Researcher: The target is an Rrf2 family transcriptional regulator from the Parcubacteria group.

Target sequence: MLNKKLDYGLVLVESLKASNGAYLDAKKIAGEHSLPPSYMEKVAQELKQAGWLDSRRGLGGGYKLVKAEASAADVINFFERPFDVCPINRIVKK

Starting minibinder: SVIEEVLRVLKRELGPFLSPINVRIVLLGVINGSKEAIAYVLLQRARDKRFIELLRRLVERFKPYEKEKRVKDLVDVMEGVIEIAEEQ

The predicted pose of the binder on its target:
Amino acid sequence: MLNKKLDYGLVLVESLKASNGAYLDAKKIAGEHSLPPSYMEKVAQELKQAGWLDSRRGLGGGYKLVKAEASAADVINFFERPFDVCPINRIVKK
Amino acid sequence: SVIEEVLRVLKRELGPFLSPINVRIVLLGVINGSKEAIAYVLLQRARDKRFIELLRRLVERFKPYEKEKRVKDLVDVMEGVIEIAEEQ
Repeated sequence: MLNKKLDYGLVLVESLKASNGAYLDAKKIAGEHSLPPSYMEKVAQELKQAGWLDSRRGLGGGYKLVKAEASAADVINFFERPFDVCPINRIVKK
Repeated sequence: SVIEEVLRVLKRELGPFLSPINVRIVLLGVINGSKEAIAYVLLQRARDKRFIELLRRLVERFKPYEKEKRVKDLVDVMEGVIEIAEEQ
């Protein structure tokens, strides 16, 4: 199942996790991964509206992950309905 | 470092099978120890026999480095995908 928002969300959230809580510019993250910057910004805004991200304007601004323990599974569930029965759980929960 | 070598090998070997964004998700998943992110991507190609053969070769290539937890996490996911592919 192809879900473009899910793919962008995973890149965004995993990048923010790797930064250890820094504010990161979503367009810069998109550029570093050769992805469309405006679409990444749209995905970031959706996650912010859901309470996952905080944003800060100006130099050094961007998005920061504020959801406690945001896992890849949480991102998958946010953008795709029913992953609880999928083979991913078989692999990970072993 | 072991991780840098693994990421370089992954980027080179996965590129022919995966979209650029999917390759990025795998690399970030390895960096963060996110087995779900890695599995999400690799399972999308579980019905491609050439891709599964690639995964078998990569398991053999990376298995000596499993003292590094992130490499073990990656190998565990690849083995799981291979197992699921063989059930189909």

Modeller: All structures and binding changes here are computed, with none confirmed by measurement.

Researcher: Does L28V in the binder raise binding?

Modeller: No, predicted binding drops sharply. L28, on helix 2, rests against target V11, E14 and S15. The valine variant cannot be placed reliably, so its contacts are unknown, but the shorter side chain may not fill that space.

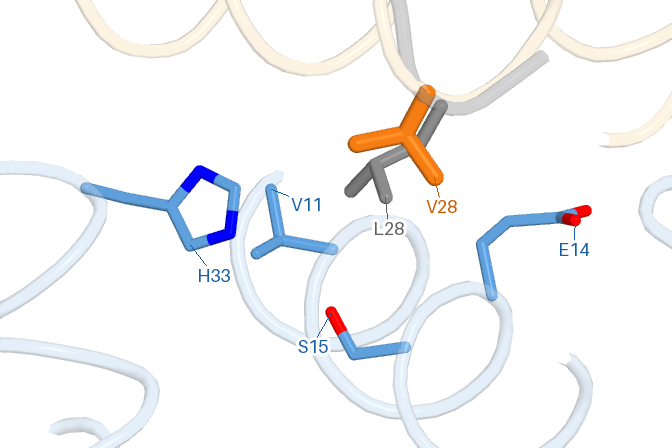
L28V beside target V11, E14, S15 and H33, with the old side chain gray, the new orange and target residues blue. Only one of the repeated predictions is pictured each time, with dashes for its possible hydrogen bonds; the description keeps to bonds found in a majority of the models.

Researcher: Is N22H likely to gain or lose affinity?

Modeller: Likely to gain a great deal. On helix 2, asparagine only grazes target D7, whereas histidine hydrogen-bonds to it, perhaps by reaching the carboxylate more easily. This variant becomes the current lead.

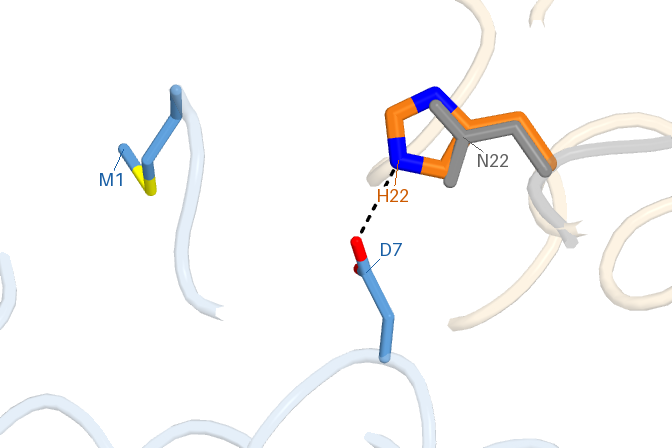
N22H with target M1 and D7.

Researcher: In what direction, if any, does A37H/I84L move binding?

Modeller: Steeply downward, by prediction. A37 on helix 3 skims target E14 and A72, while I84 on helix 5 meets target P87 and I91. No dependable bound structure emerges for the variant, and neither mutation can be blamed alone.

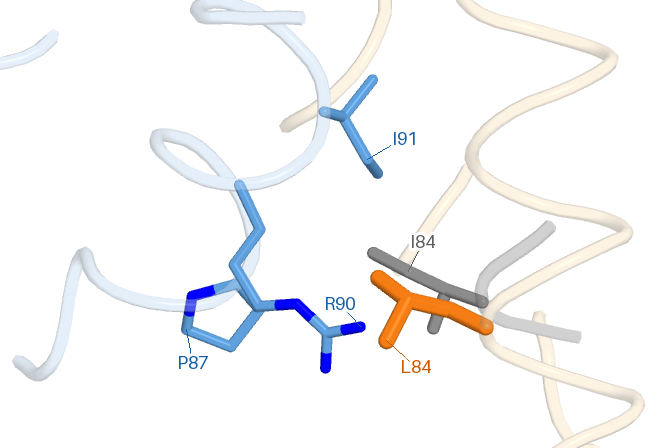
I84L with target P87, R90 and I91.

Researcher: Is I21T a worse binder than the current lead?

Modeller: Yes, it is predicted to bind worse. I21 on helix 2 nestles among target D7, Y8, V11 and L35, and threonine keeps only D7. Although binder R24 gains a hydrogen bond to target H33, a small polar residue seems to cover this largely hydrophobic patch poorly.

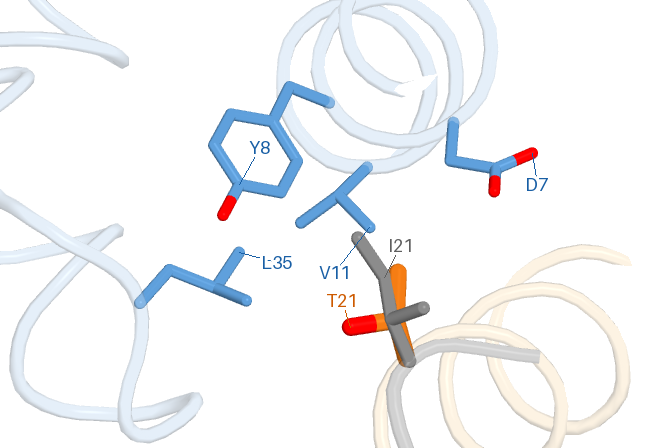
I21T with target D7, Y8, V11 and L35.

Researcher: How does E87S compare with the current lead?

Modeller: It matches it closely in predicted affinity and is not kept. Serine gives up helix 5's salt bridge from E87 to target R90. That pair apparently contributes little, as is common when water competes for the charges.

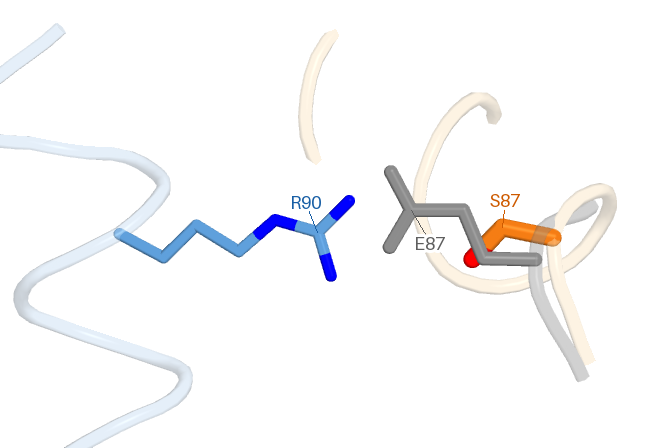
E87S with target R90.

Researcher: Does I21R raise binding?

Modeller: No, it greatly lowers modelled binding. Arginine retains target D7, Y8 and L35 and adds a salt bridge to D7, but loses V11. The charge pair probably cannot repay the lost hydrophobic fit.

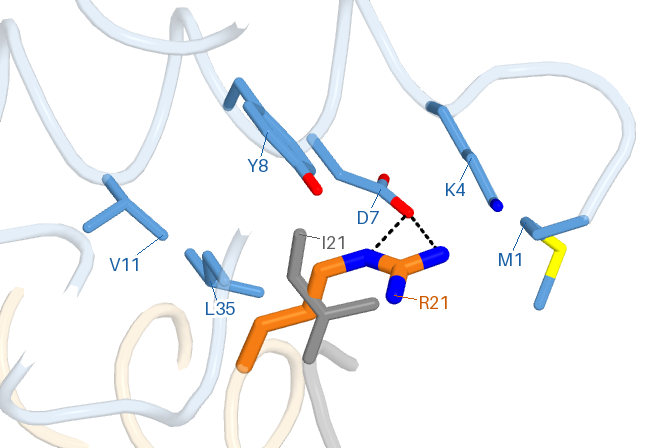
I21R with target D7, Y8, V11 and L35.

Researcher: Should R24D gain or lose affinity?

Modeller: It is expected to gain, and joins N22H in the current lead. Both residues at this helix 2 position lie against target H33, but arginine hydrogen-bonds to its backbone and aspartate to its side chain. A short acidic group may suit the histidine ring better.

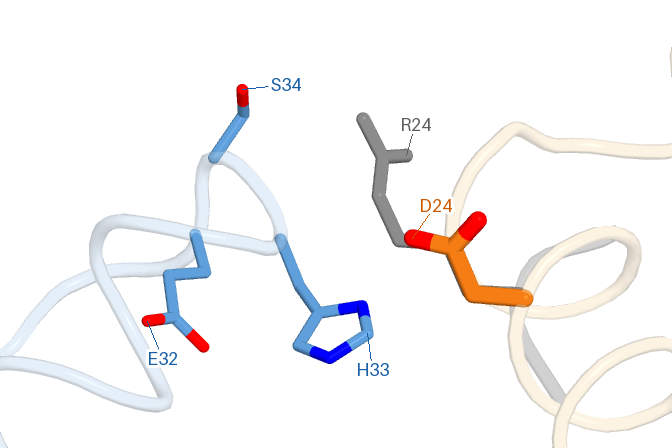
R24D with target E32, H33 and S34.

Researcher: Which way, if any, does S34Y move binding?

Modeller: Far downward in the predictions. The binder's loop serine hydrogen-bonds to target E14. Tyrosine spreads across target E14, K17, S71 and A72 and bonds to the A70 backbone, but serine's bond disappears, as does one from binder N32 to E14. Broader contact seems a poor trade for that polar network.

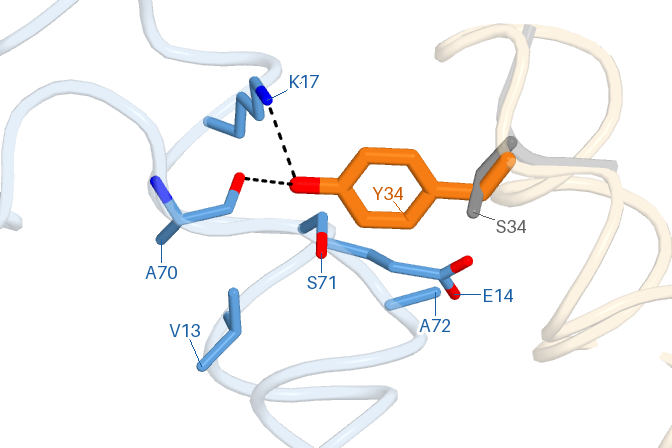
S34Y with target E14, K17, A70, S71 and A72.

Researcher: With D24 now in the binder, does I21R make it worse?

Modeller: Yes, computed binding is weaker. Arginine again exchanges contact with target V11 for a salt bridge to target D7. Another bridge, from binder E83 to target R90, does not rescue it.

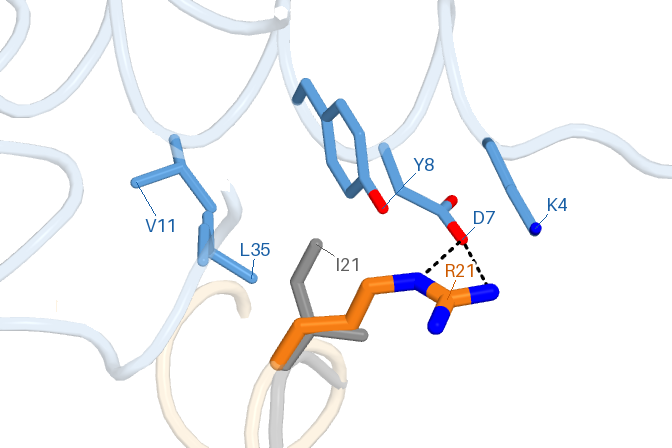
I21R with target K4, D7, Y8, V11 and L35.

Researcher: How does L28K compare with the current lead?

Modeller: Its predicted affinity falls far short. Leucine touches target V11 and E14, while lysine touches E14 and S15. Despite the nearby acid, no salt bridge appears, and losing nonpolar cover over V11 is the likely cost.

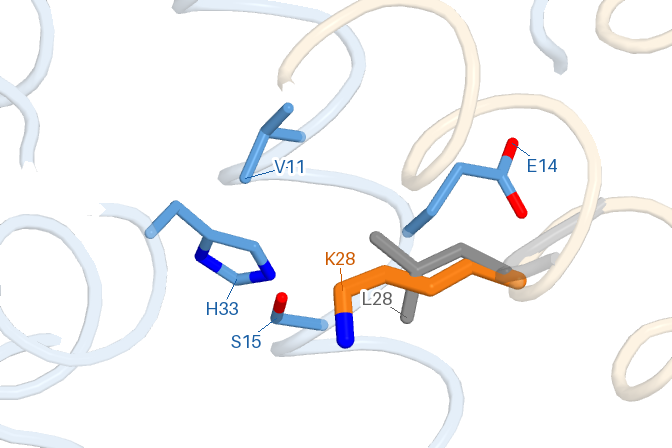
L28K with target V11, E14, S15 and H33.

Researcher: Does N32Y/G80Y raise binding?

Modeller: No, modelled binding falls heavily. On helix 2, Y32 keeps contact with target A18 but forfeits asparagine's hydrogen bonds to target E14. On helix 5, G80 brushes target I91, while Y80 finds no lasting partner. Binder A39 and L43 also lose target I88, and L43 loses I91. Either mutation could be responsible.

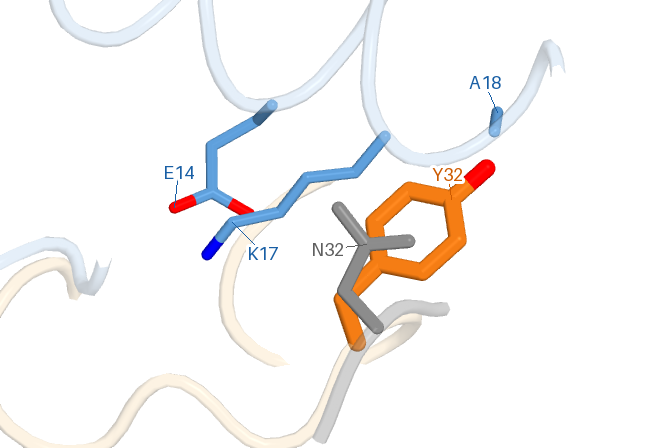
N32Y with target E14, K17 and A18.

Researcher: Is A46P likely to gain or lose affinity?

Modeller: Likely neither, so the current lead stands. Neither residue engages the target steadily, and this binder loop apparently tolerates proline's rigidity. An added contact between binder L28 and target H33 brings no evident benefit.

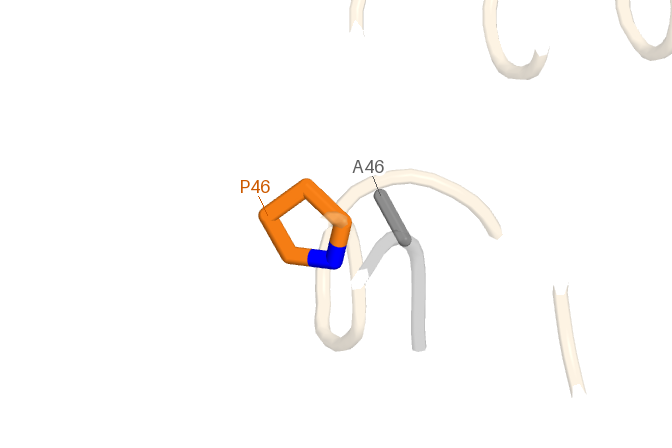
A46P, with no target residue near enough to draw.

Researcher: In what direction, if any, does L28F move binding?

Modeller: Sharply downward, as modelled. Phenylalanine keeps target E14 and adds S15 and H33, but loses V11. Hydrophobicity alone seems insufficient, since the flat ring does not reproduce leucine's fit.

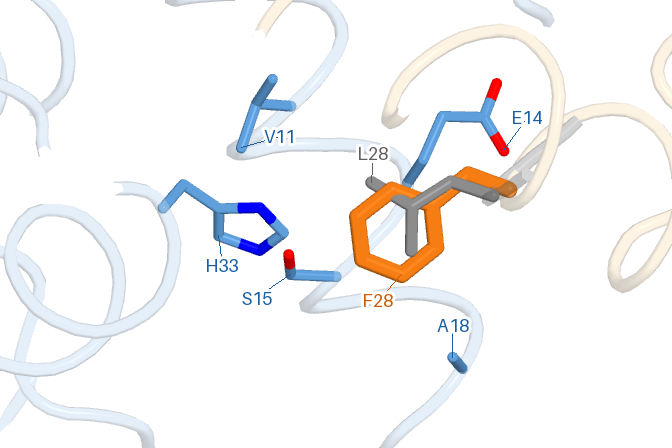
L28F with target V11, E14, S15, A18 and H33.

Researcher: Is V26A/I84Y a worse binder than the current lead?

Modeller: No, it is predicted to bind better, and both mutations carry forward. Position 26 on helix 2 has no stable target contact either way. Y84 meets target P87, R90 and I91, as isoleucine does. Binder I21 gains target N3, and binder V81 replaces V77 against target I91. The ring may cover its patch better, but the two mutations' effects cannot be separated.

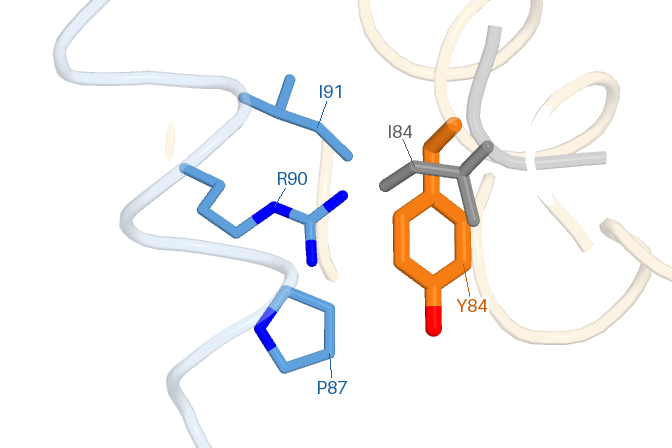
I84Y with target P87, R90 and I91.

Researcher: How does D76E compare with that lead?

Modeller: Its computed affinity is about the same, and it is not retained. The mutation preserves the charge at a helix 5 position where neither side chain holds on to the target.

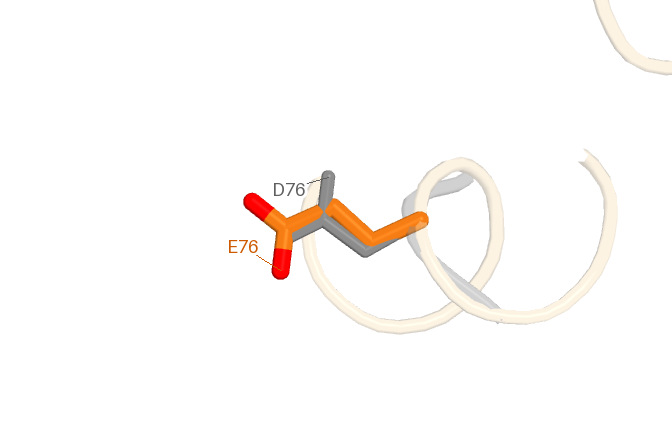
D76E, with no target residue near enough to draw.

Researcher: Does I21R raise binding in this background?

Modeller: No, predicted binding is much lower. Arginine forms its salt bridge to target D7 but now gives up target N3 as well as V11, again suggesting that isoleucine's fit matters more than charge pairing.

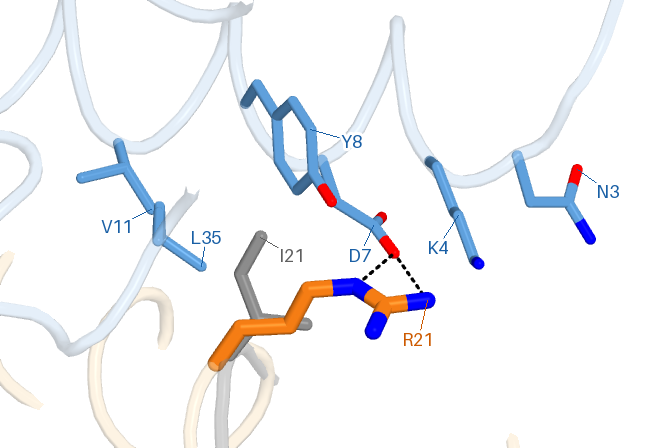
I21R with target N3, D7, Y8, V11 and L35.

Researcher: Is D24S/A37N likely to gain or lose affinity?

Modeller: Likely to lose. S24 preserves the hydrogen bond and packing with target H33, and N37 bonds to target E14, which alanine hardly reaches. However, binder N32 loses target A18, and binder E36 loses its bond to target S71. Crowding at 37 or the missing charge at 24 could explain it.

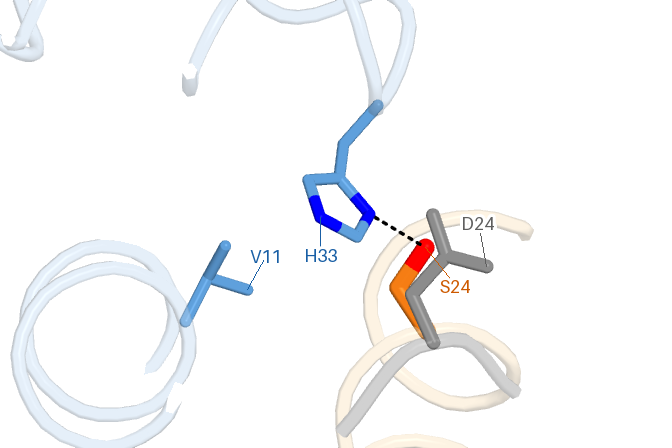
D24S with target V11 and H33.

Researcher: Which design is best overall?

Modeller: The N22H/R24D/V26A/I84Y variant, which has a confidently modelled interface and is predicted to bind far better than the start.

Final sequence: SVIEEVLRVLKRELGPFLSPIHVDIALLGVINGSKEAIAYVLLQRARDKRFIELLRRLVERFKPYEKEKRVKDLVDVMEGVIEYAEEQ

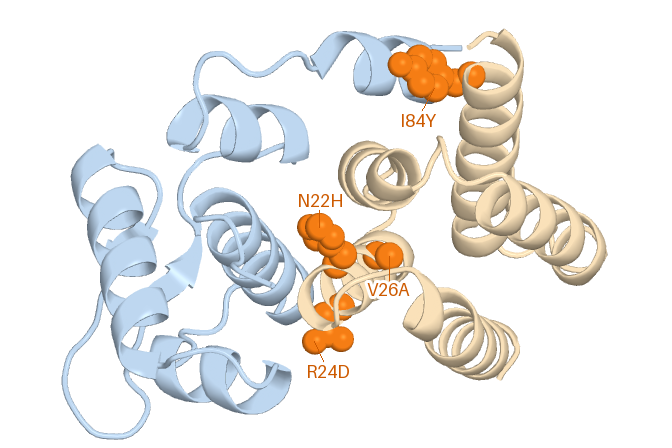
The final complex, with the target pale blue, the binder pale orange and side chains that differ from the start as orange spheres.

Researcher: What does this target want from a binder?

Modeller: The predictions favor aliphatic side chains around target V11, specifically binder I21 and L28, with I25 alongside. Around them they favor compact hydrogen-bonding residues: H22 for target D7, D24 for target H33, and N32 and S34 for target E14.

On helix 3, binder Y40 covers target L6, L10, I76 and I88 and bonds to D7, while binder E36 bonds around target S71 and binder L43 meets target P87, I88 and I91. No variant tests those positions. On helix 5, tyrosine at 84 is favored against target P87, R90 and I91, at least together with V26A, whereas the binder's E87 salt bridge looks dispensable.

The predictions argue against polar or charged residues at binder position 21, against smaller, charged or aromatic replacements at 28, and against bulky rings that disrupt the bonds to target E14. Enlarging binder A37 is also suspect, though the evidence comes only from paired mutations.